# A minibinder against gamma-glutamylaminecyclotransferase

The surface covered by this binder combines a helix bearing exposed phenylalanines and leucines, neighboring strands, and loops with aromatic and charged residues. It belongs to gamma-glutamylaminecyclotransferase from Anura, the frogs and toads. Every structure and binding outcome here is computed, not measured.

Target sequence: MTCYKHGKAVFKGMGKTVEKYPLVIAEEANIPFLLNIPGTGRRIIGEIYSVDEQLLHFLDDFEGCPNWYQRTPQEIEILEWEGTDDSPDERPAANSIITCFVYSTTCYQPEWLQLPYHKCYDAFGNHGLRYIRHRDII

Starting binder, 79 residues: SREERFKSLSRQLLEILEGSTLEEARSIAAIVARASEREAARMASARALVERLERFARRDATEEGFRALKRFIQDIIDQ

Computed backbone of the complex, before any changes:
Amino acid sequence: MTCYKHGKAVFKGMGKTVEKYPLVIAEEANIPFLLNIPGTGRRIIGEIYSVDEQLLHFLDDFEGCPNWYQRTPQEIEILEWEGTDDSPDERPAANSIITCFVYSTTCYQPEWLQLPYHKCYDAFGNHGLRYIRHRDII
Amino acid sequence: SREERFKSLSRQLLEILEGSTLEEARSIAAIVARASEREAARMASARALVERLERFARRDATEEGFRALKRFIQDIIDQ
């Protein structure tokens, strides 16, 4: 058990991927998809959360992992860090890189690669991608 | 079926929320609303849940709002 005191999900701040990925809006309902194609697209901005194992398993089920979406570790550059419940040893340095789980998919239509590439969901009305910090969670 | 899977996920979500503080519930609602957007495009009941989760996370993160959210999810389960 580490210093966590506040349960199942804690917002930590904002980050962006070190690697580029395609974030596209596809299908009739204008659904956002993050494609697991490293090196193509843009560096993706999103929100960083620390979650416990119960919520992580729930999110995996909701995302249809591993068949539809996959959760993979990715390097994230910190843009803003707001976690005040972290121990001093756990606070990342400014502009540091941490590893977070990111949900993305390899299951896409080839024509989606011709759609516009986005940096974050906020370009479409206050949306952001979710990054989950991988730590022992209790 | 898709509806049975959604009810099962809704039941799991309610269990997670029942064990959560108000502050935790706000973060959980924000995360789950984002995770549910693809289902919201495919099911009206999922869209309703996403809208309610977003409203709670942004505006109604009060004890009263939390009770209302839990009742809404319970209604989904009971359908």

Initially, binder helix 1 lies against target F58 and F62, while helix 2 runs from target G7 toward target I31. Each mutant is compared with the parent sequence, the best design so far, and its mutations are carried forward only if it ranks higher.

## The two contact helices

Taken on its own, R42S appears to be binding-neutral. In binder helix 2, arginine forms a salt bridge with target E27, whereas serine makes no lasting contact. That ion pair presumably contributes little, and the parent sequence stays.

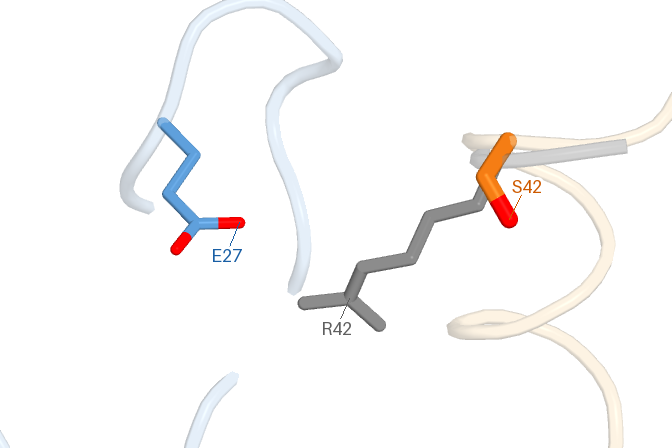
R42S near target E27, with the old side chain gray, the new one orange and target residues blue. In every panel, a dashed line is a polar contact in that particular model; the text goes by what most predictions agree on, which may be fewer bonds.

With L13M, the parent sequence is predicted to be outperformed. Leucine in helix 1 touches target F58, but methionine reaches both F58 and F62. Its longer, flexible side chain may fit the aromatic pair better. Binder E24 also takes over from binder I28 in contacting target K8. L13M is carried forward.

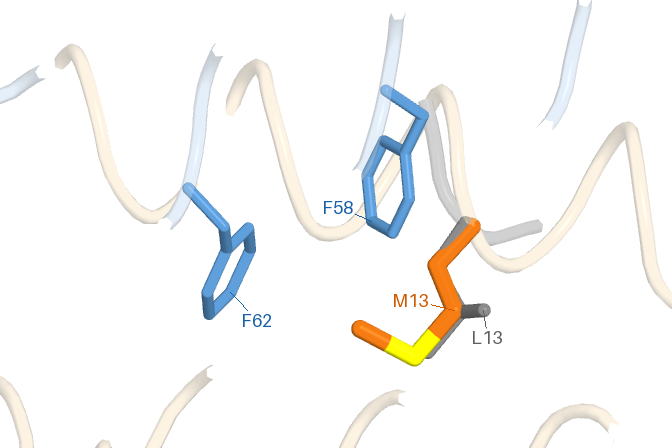
L13M beside target F58 and F62.

For the E24K mutant, predicted binding deteriorates. This helix 2 position trades contact with target K8 for a salt bridge to target D52, and the binder moves. Other salt bridges appear, but binder S27 leaves target Y49. The new ion pairs apparently do not compensate for the altered fit.

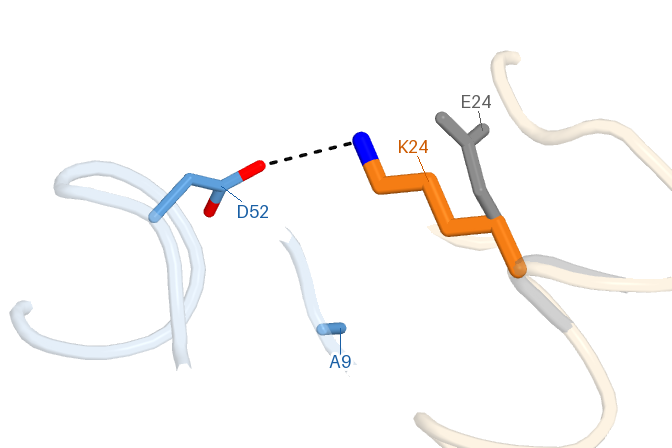
E24K with target A9 and D52, the old binder overlaid on the new pose.

Relative to the parent sequence, A41K seems to disfavor complex formation in the model. Lysine in helix 2 keeps alanine's contact with target I31 and adds target A29, while binder I28 loses target L55. A long, charged side chain here may disturb packing farther along the helix.

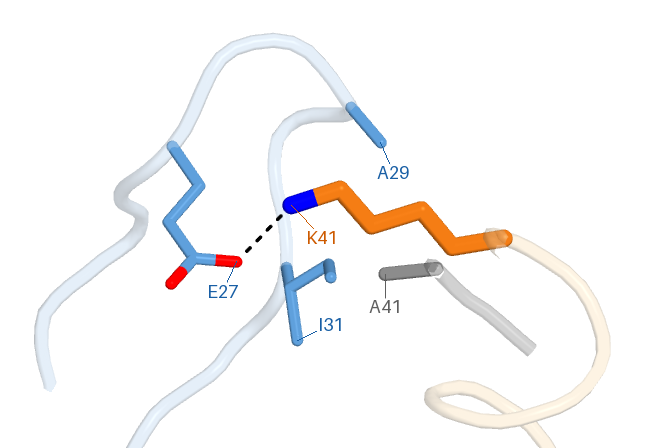
A41K with target E27, A29 and I31.

The computed verdict on G19S with I28V is that they destabilize binding. Binder position 19, in helix 1, has no persistent contact before or after. In helix 2, isoleucine rests against target L55, whereas the shorter valine only grazes target A9 and L55. Binder R38 also loses target F33. Looser hydrophobic packing is a plausible cause, but neither mutation is tested alone.

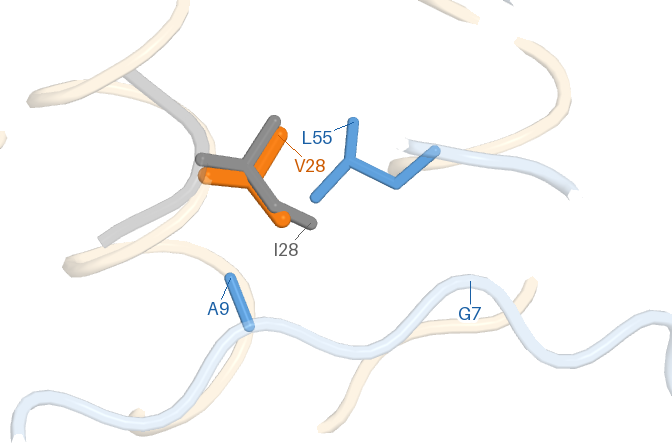
I28V with target G7, A9 and L55.

Applied together, L9T and E24L are predicted to be strongly detrimental to binding. In helix 1, threonine keeps target F62 but loses the contact that leucine makes with target F58. Binder L24 spreads across target G7, K8 and A9, where glutamate touches only K8, and the binder repositions. Either mutation could be responsible.

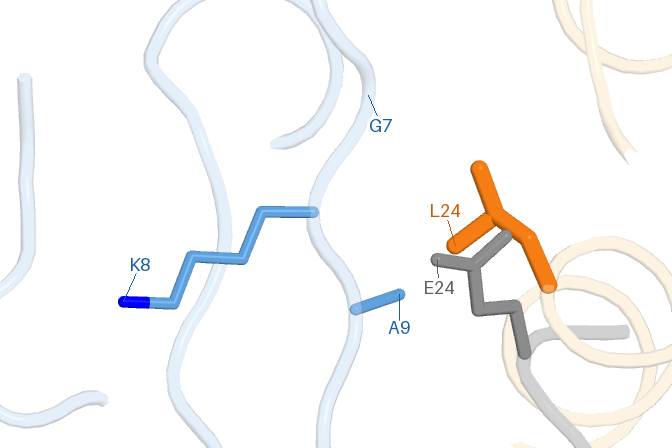
E24L beside target G7, K8 and A9.

Taken on its own, E24S appears to favor binding in the prediction. Serine gives up contact with target K8 and hydrogen-bonds to the backbone of target A9. A small polar side chain may suit this strand better than glutamate, lysine or leucine. Elsewhere, binder R42 pairs with target E27 and binder E54 meets target F124. E24S joins L13M in the parent sequence.

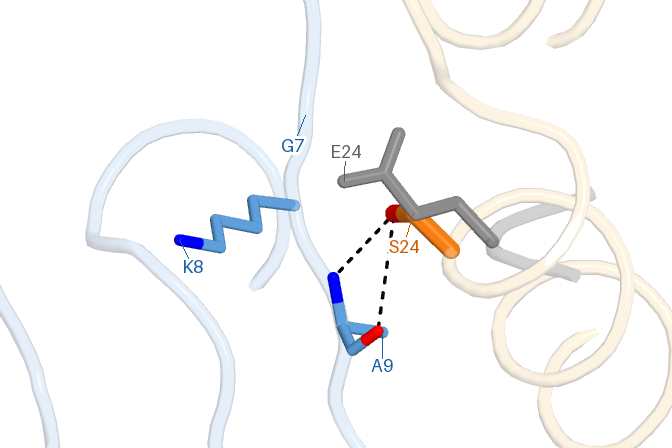
E24S beside target G7, K8 and A9.

If E37P is introduced, the mutant is expected to roughly match the parent sequence. Glutamate in helix 2 has no regular partner, while proline touches target I31 and P32. Other contacts come and go, with binder R38 losing its hydrogen bond to the backbone of target E63. Gains and losses may cancel, and the mutation is not kept.

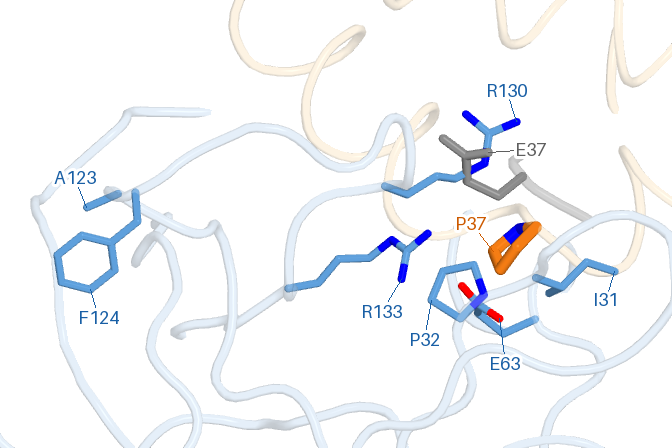
E37P with nearby target residues including I31, P32 and E63.

For the mutant combining E15N and S24R, predicted binding deteriorates sharply. In helix 1, asparagine loses glutamate's faint contacts with target K5 and H6. Arginine replaces serine's bond to target A9 with a salt bridge to target D52 and a hydrogen bond to target Q54. The binder moves, and its I16 and S20 leave target G7. The resemblance to E24K suggests that a long cation pulls the binder out of place, although E15N may contribute.

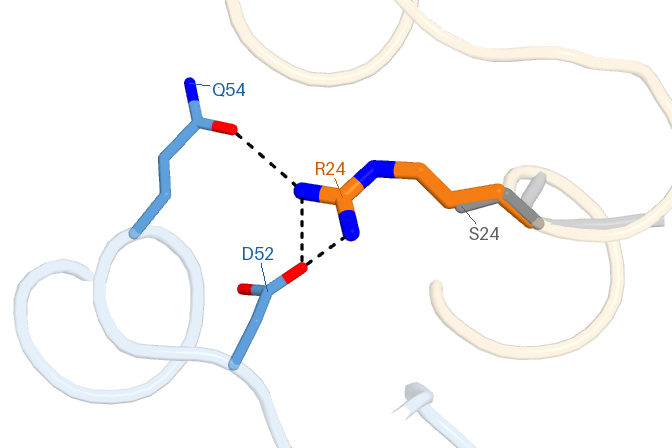
S24R with target D52 and Q54, the old binder overlaid on the new pose.

## Charged positions on helices 2 and 3

Relative to the parent sequence, R58P seems to strongly disfavor the modelled complex. Arginine in helix 3 lies against target F124 and hydrogen-bonds to its backbone. Proline does neither, and the binder settles differently, losing hydrogen bonds to target G7 and R130. Because proline lacks a backbone amide hydrogen, it may also disrupt the helix.

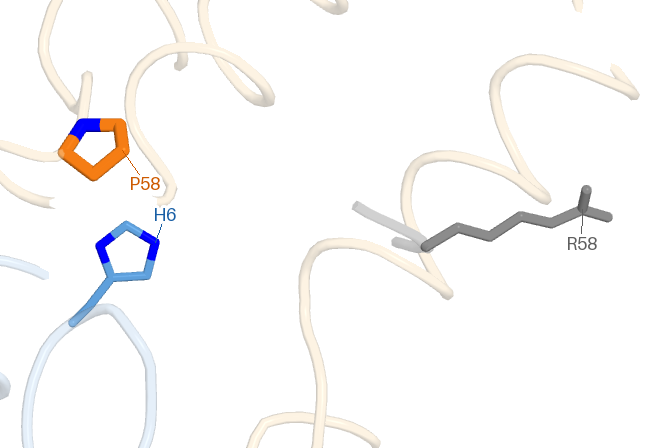
R58P with target H6, the old binder overlaid on the new pose.

The prediction classes R38E as destabilizing for binding. Arginine in helix 2 touches target I31, F33 and Y69, and holds target E63 through a salt bridge and a backbone hydrogen bond. Glutamate exchanges all of these for packing and a hydrogen bond with target W68. The acidic E63 probably favors a positive partner.

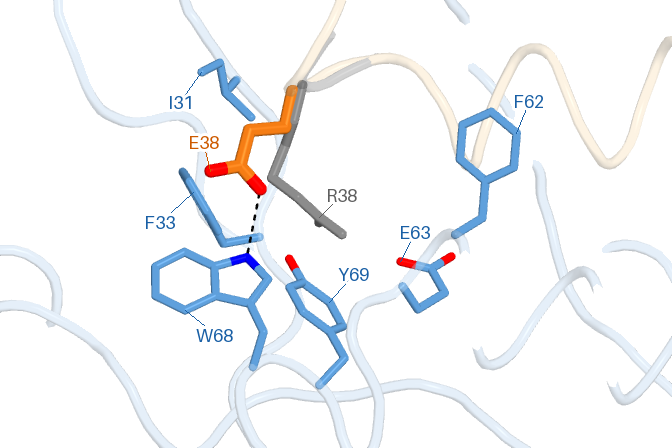
R38E with target I31, F33, F62, E63, W68 and Y69.

Applied to this binder, E23R is predicted to be detrimental to binding. Glutamate in helix 2 has no stable contact, and arginine merely brushes target D85. The cost may be indirect: despite new contacts with target K8, binder I16 and S20 lose target G7, and binder E54 loses target F124.

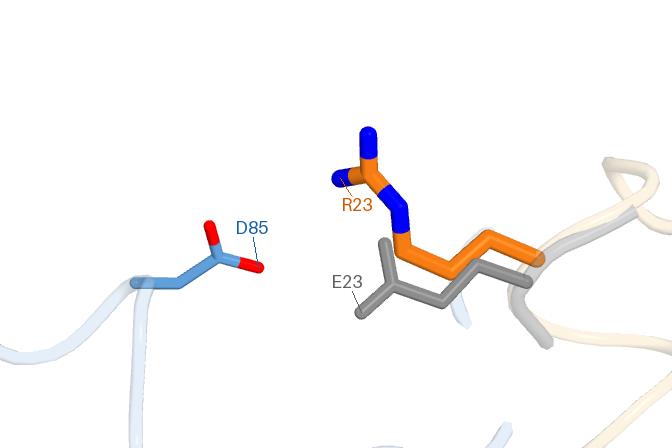
E23R near target D85.

By itself, R34I appears neutral for predicted binding. Both side chains in helix 2 contact target Y121 and R130. Isoleucine removes a positive charge close to target R130 without evident benefit, so that repulsion may matter little. The parent sequence keeps arginine.

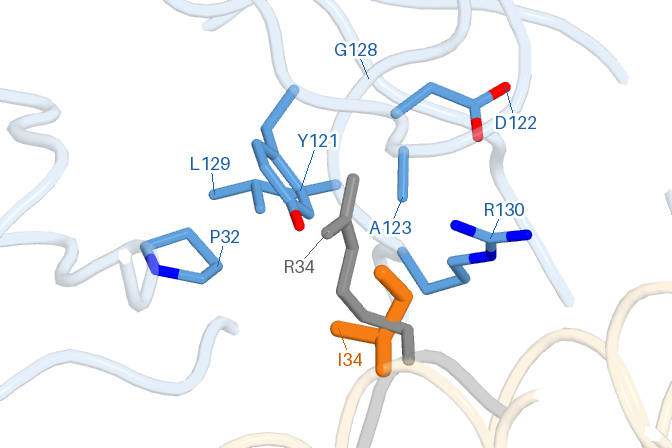
R34I with surrounding target residues including Y121 and R130.

## The target helix and surrounding loops

If Q12R and E37D go in together, the parent sequence is expected to be outperformed. In helix 1, arginine retains glutamine's contact with target F58 and adds packing and a salt bridge with target D61. In helix 2, aspartate touches target P32, where glutamate has no steady partner, and binder A35 gains target E63. The salt bridge is an attractive explanation, but the two contributions cannot be separated. Both mutations are carried forward.

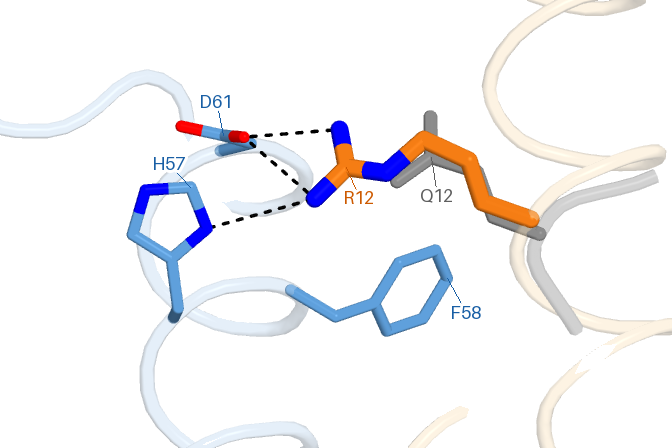
Q12R with target H57, F58 and D61.

For the E39L mutant, computed binding deteriorates. Neither side chain at this helix 2 position engages the target consistently, and binder R38 even gains contact with target I31. The contacts do not explain this result.

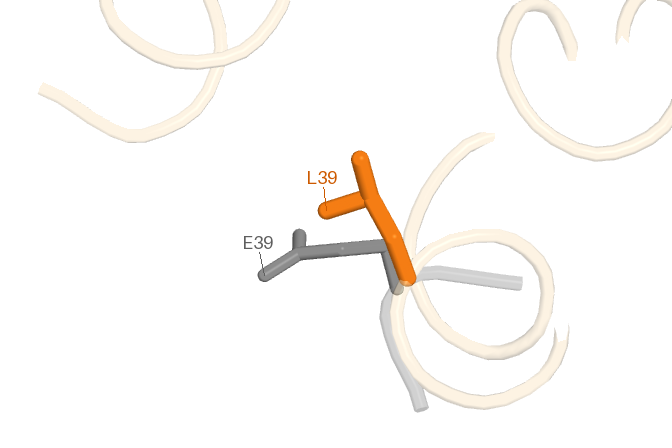
E39L, with no target residue near enough to draw.

Relative to the parent sequence, R58H seems to leave predicted complex formation unaffected. In helix 3, histidine moves the packing and hydrogen bonding from target F124 to target N126. Unlike proline, it keeps hold of this loop, which may be why it is tolerated. Arginine stays.

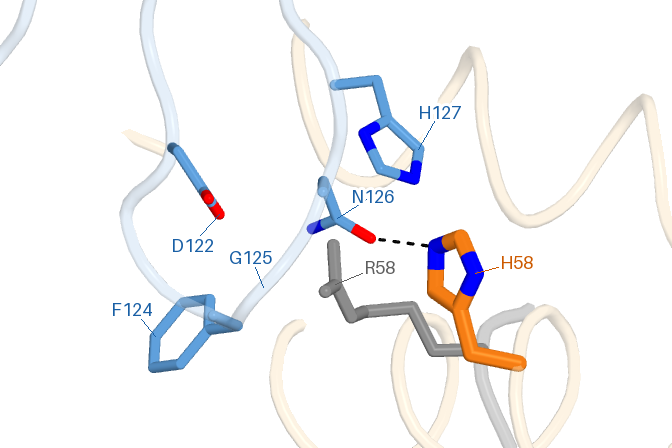
R58H beside the target loop containing F124 and N126.

The computed verdict on R12L is a large destabilization of binding. Leucine still touches target F58 but loses both the packing and the salt bridge with target D61. With binder D37 unchanged, this suggests that arginine's pairing with D61 matters and that hydrophobic contact alone is a poor substitute.

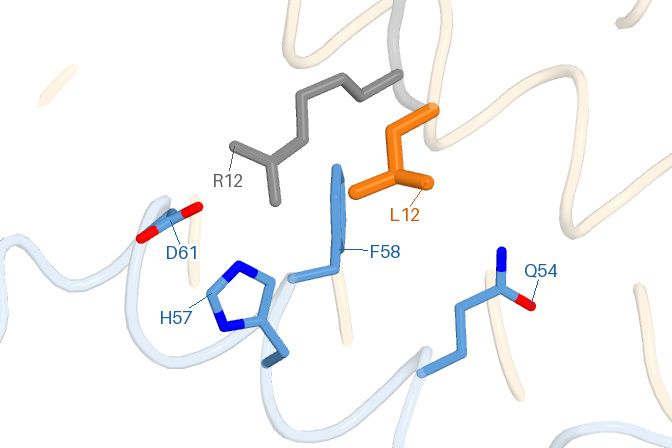
R12L with target Q54, H57, F58 and D61.

Applied to this binder, L9K is predicted to weaken binding. Lysine retains target F62 but loses target F58, and binder R5 loses its hydrogen bond to the backbone of target D61. Threonine here also loses F58, suggesting that leucine is better suited to bridging the two rings.

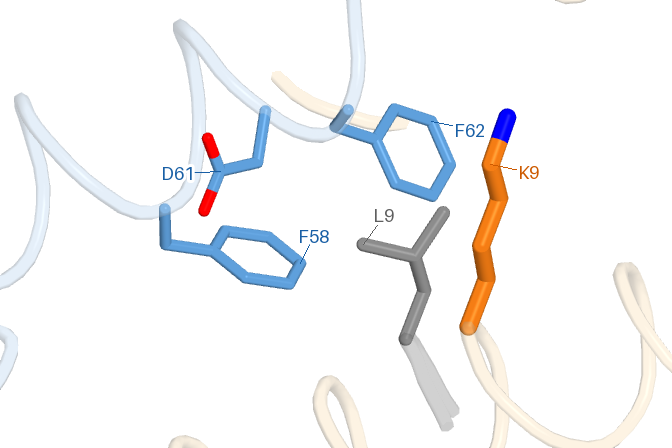
L9K with target F58, D61 and F62.

## The whole interface

The best design carries Q12R, L13M, E24S and E37D. It ranks far above the start, and its interface is predicted with confidence.

Final sequence: SREERFKSLSRRMLEILEGSTLESARSIAAIVARASDREAARMASARALVERLERFARRDATEEGFRALKRFIQDIIDQ

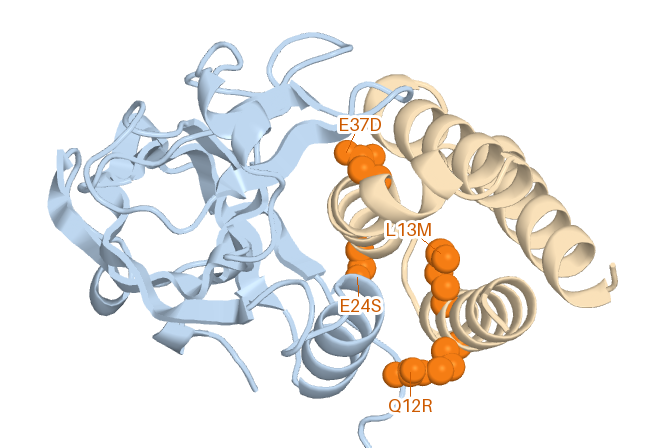
The final complex, with the target pale blue, the binder pale orange and side chains that differ from the start as orange spheres.

The predictions favor hydrophobic cover for the target helix. Binder L9 spans target F58 and F62, and methionine is preferred to leucine at binder position 13, although it contacts only F58 in the final model. Binder I28 covers target L55, though the evidence for keeping it comes from a double mutant.

Around this patch, the predictions favor arginines at binder positions 12 and 38, facing target D61 and E63, and a small hydrogen-bonding serine at position 24, facing target A9. At binder position 58, either arginine or histidine can hold the nearby target loop, while binder positions 34 and 42 tolerate the alternatives tried.

They disfavor proline at binder position 58, charge reversal at 23 or 38, long cations at 24, lysine at 9 or 41, and leucine at 12 or 39. An added salt bridge looks most promising when it preserves the existing packing and leaves the binder in place.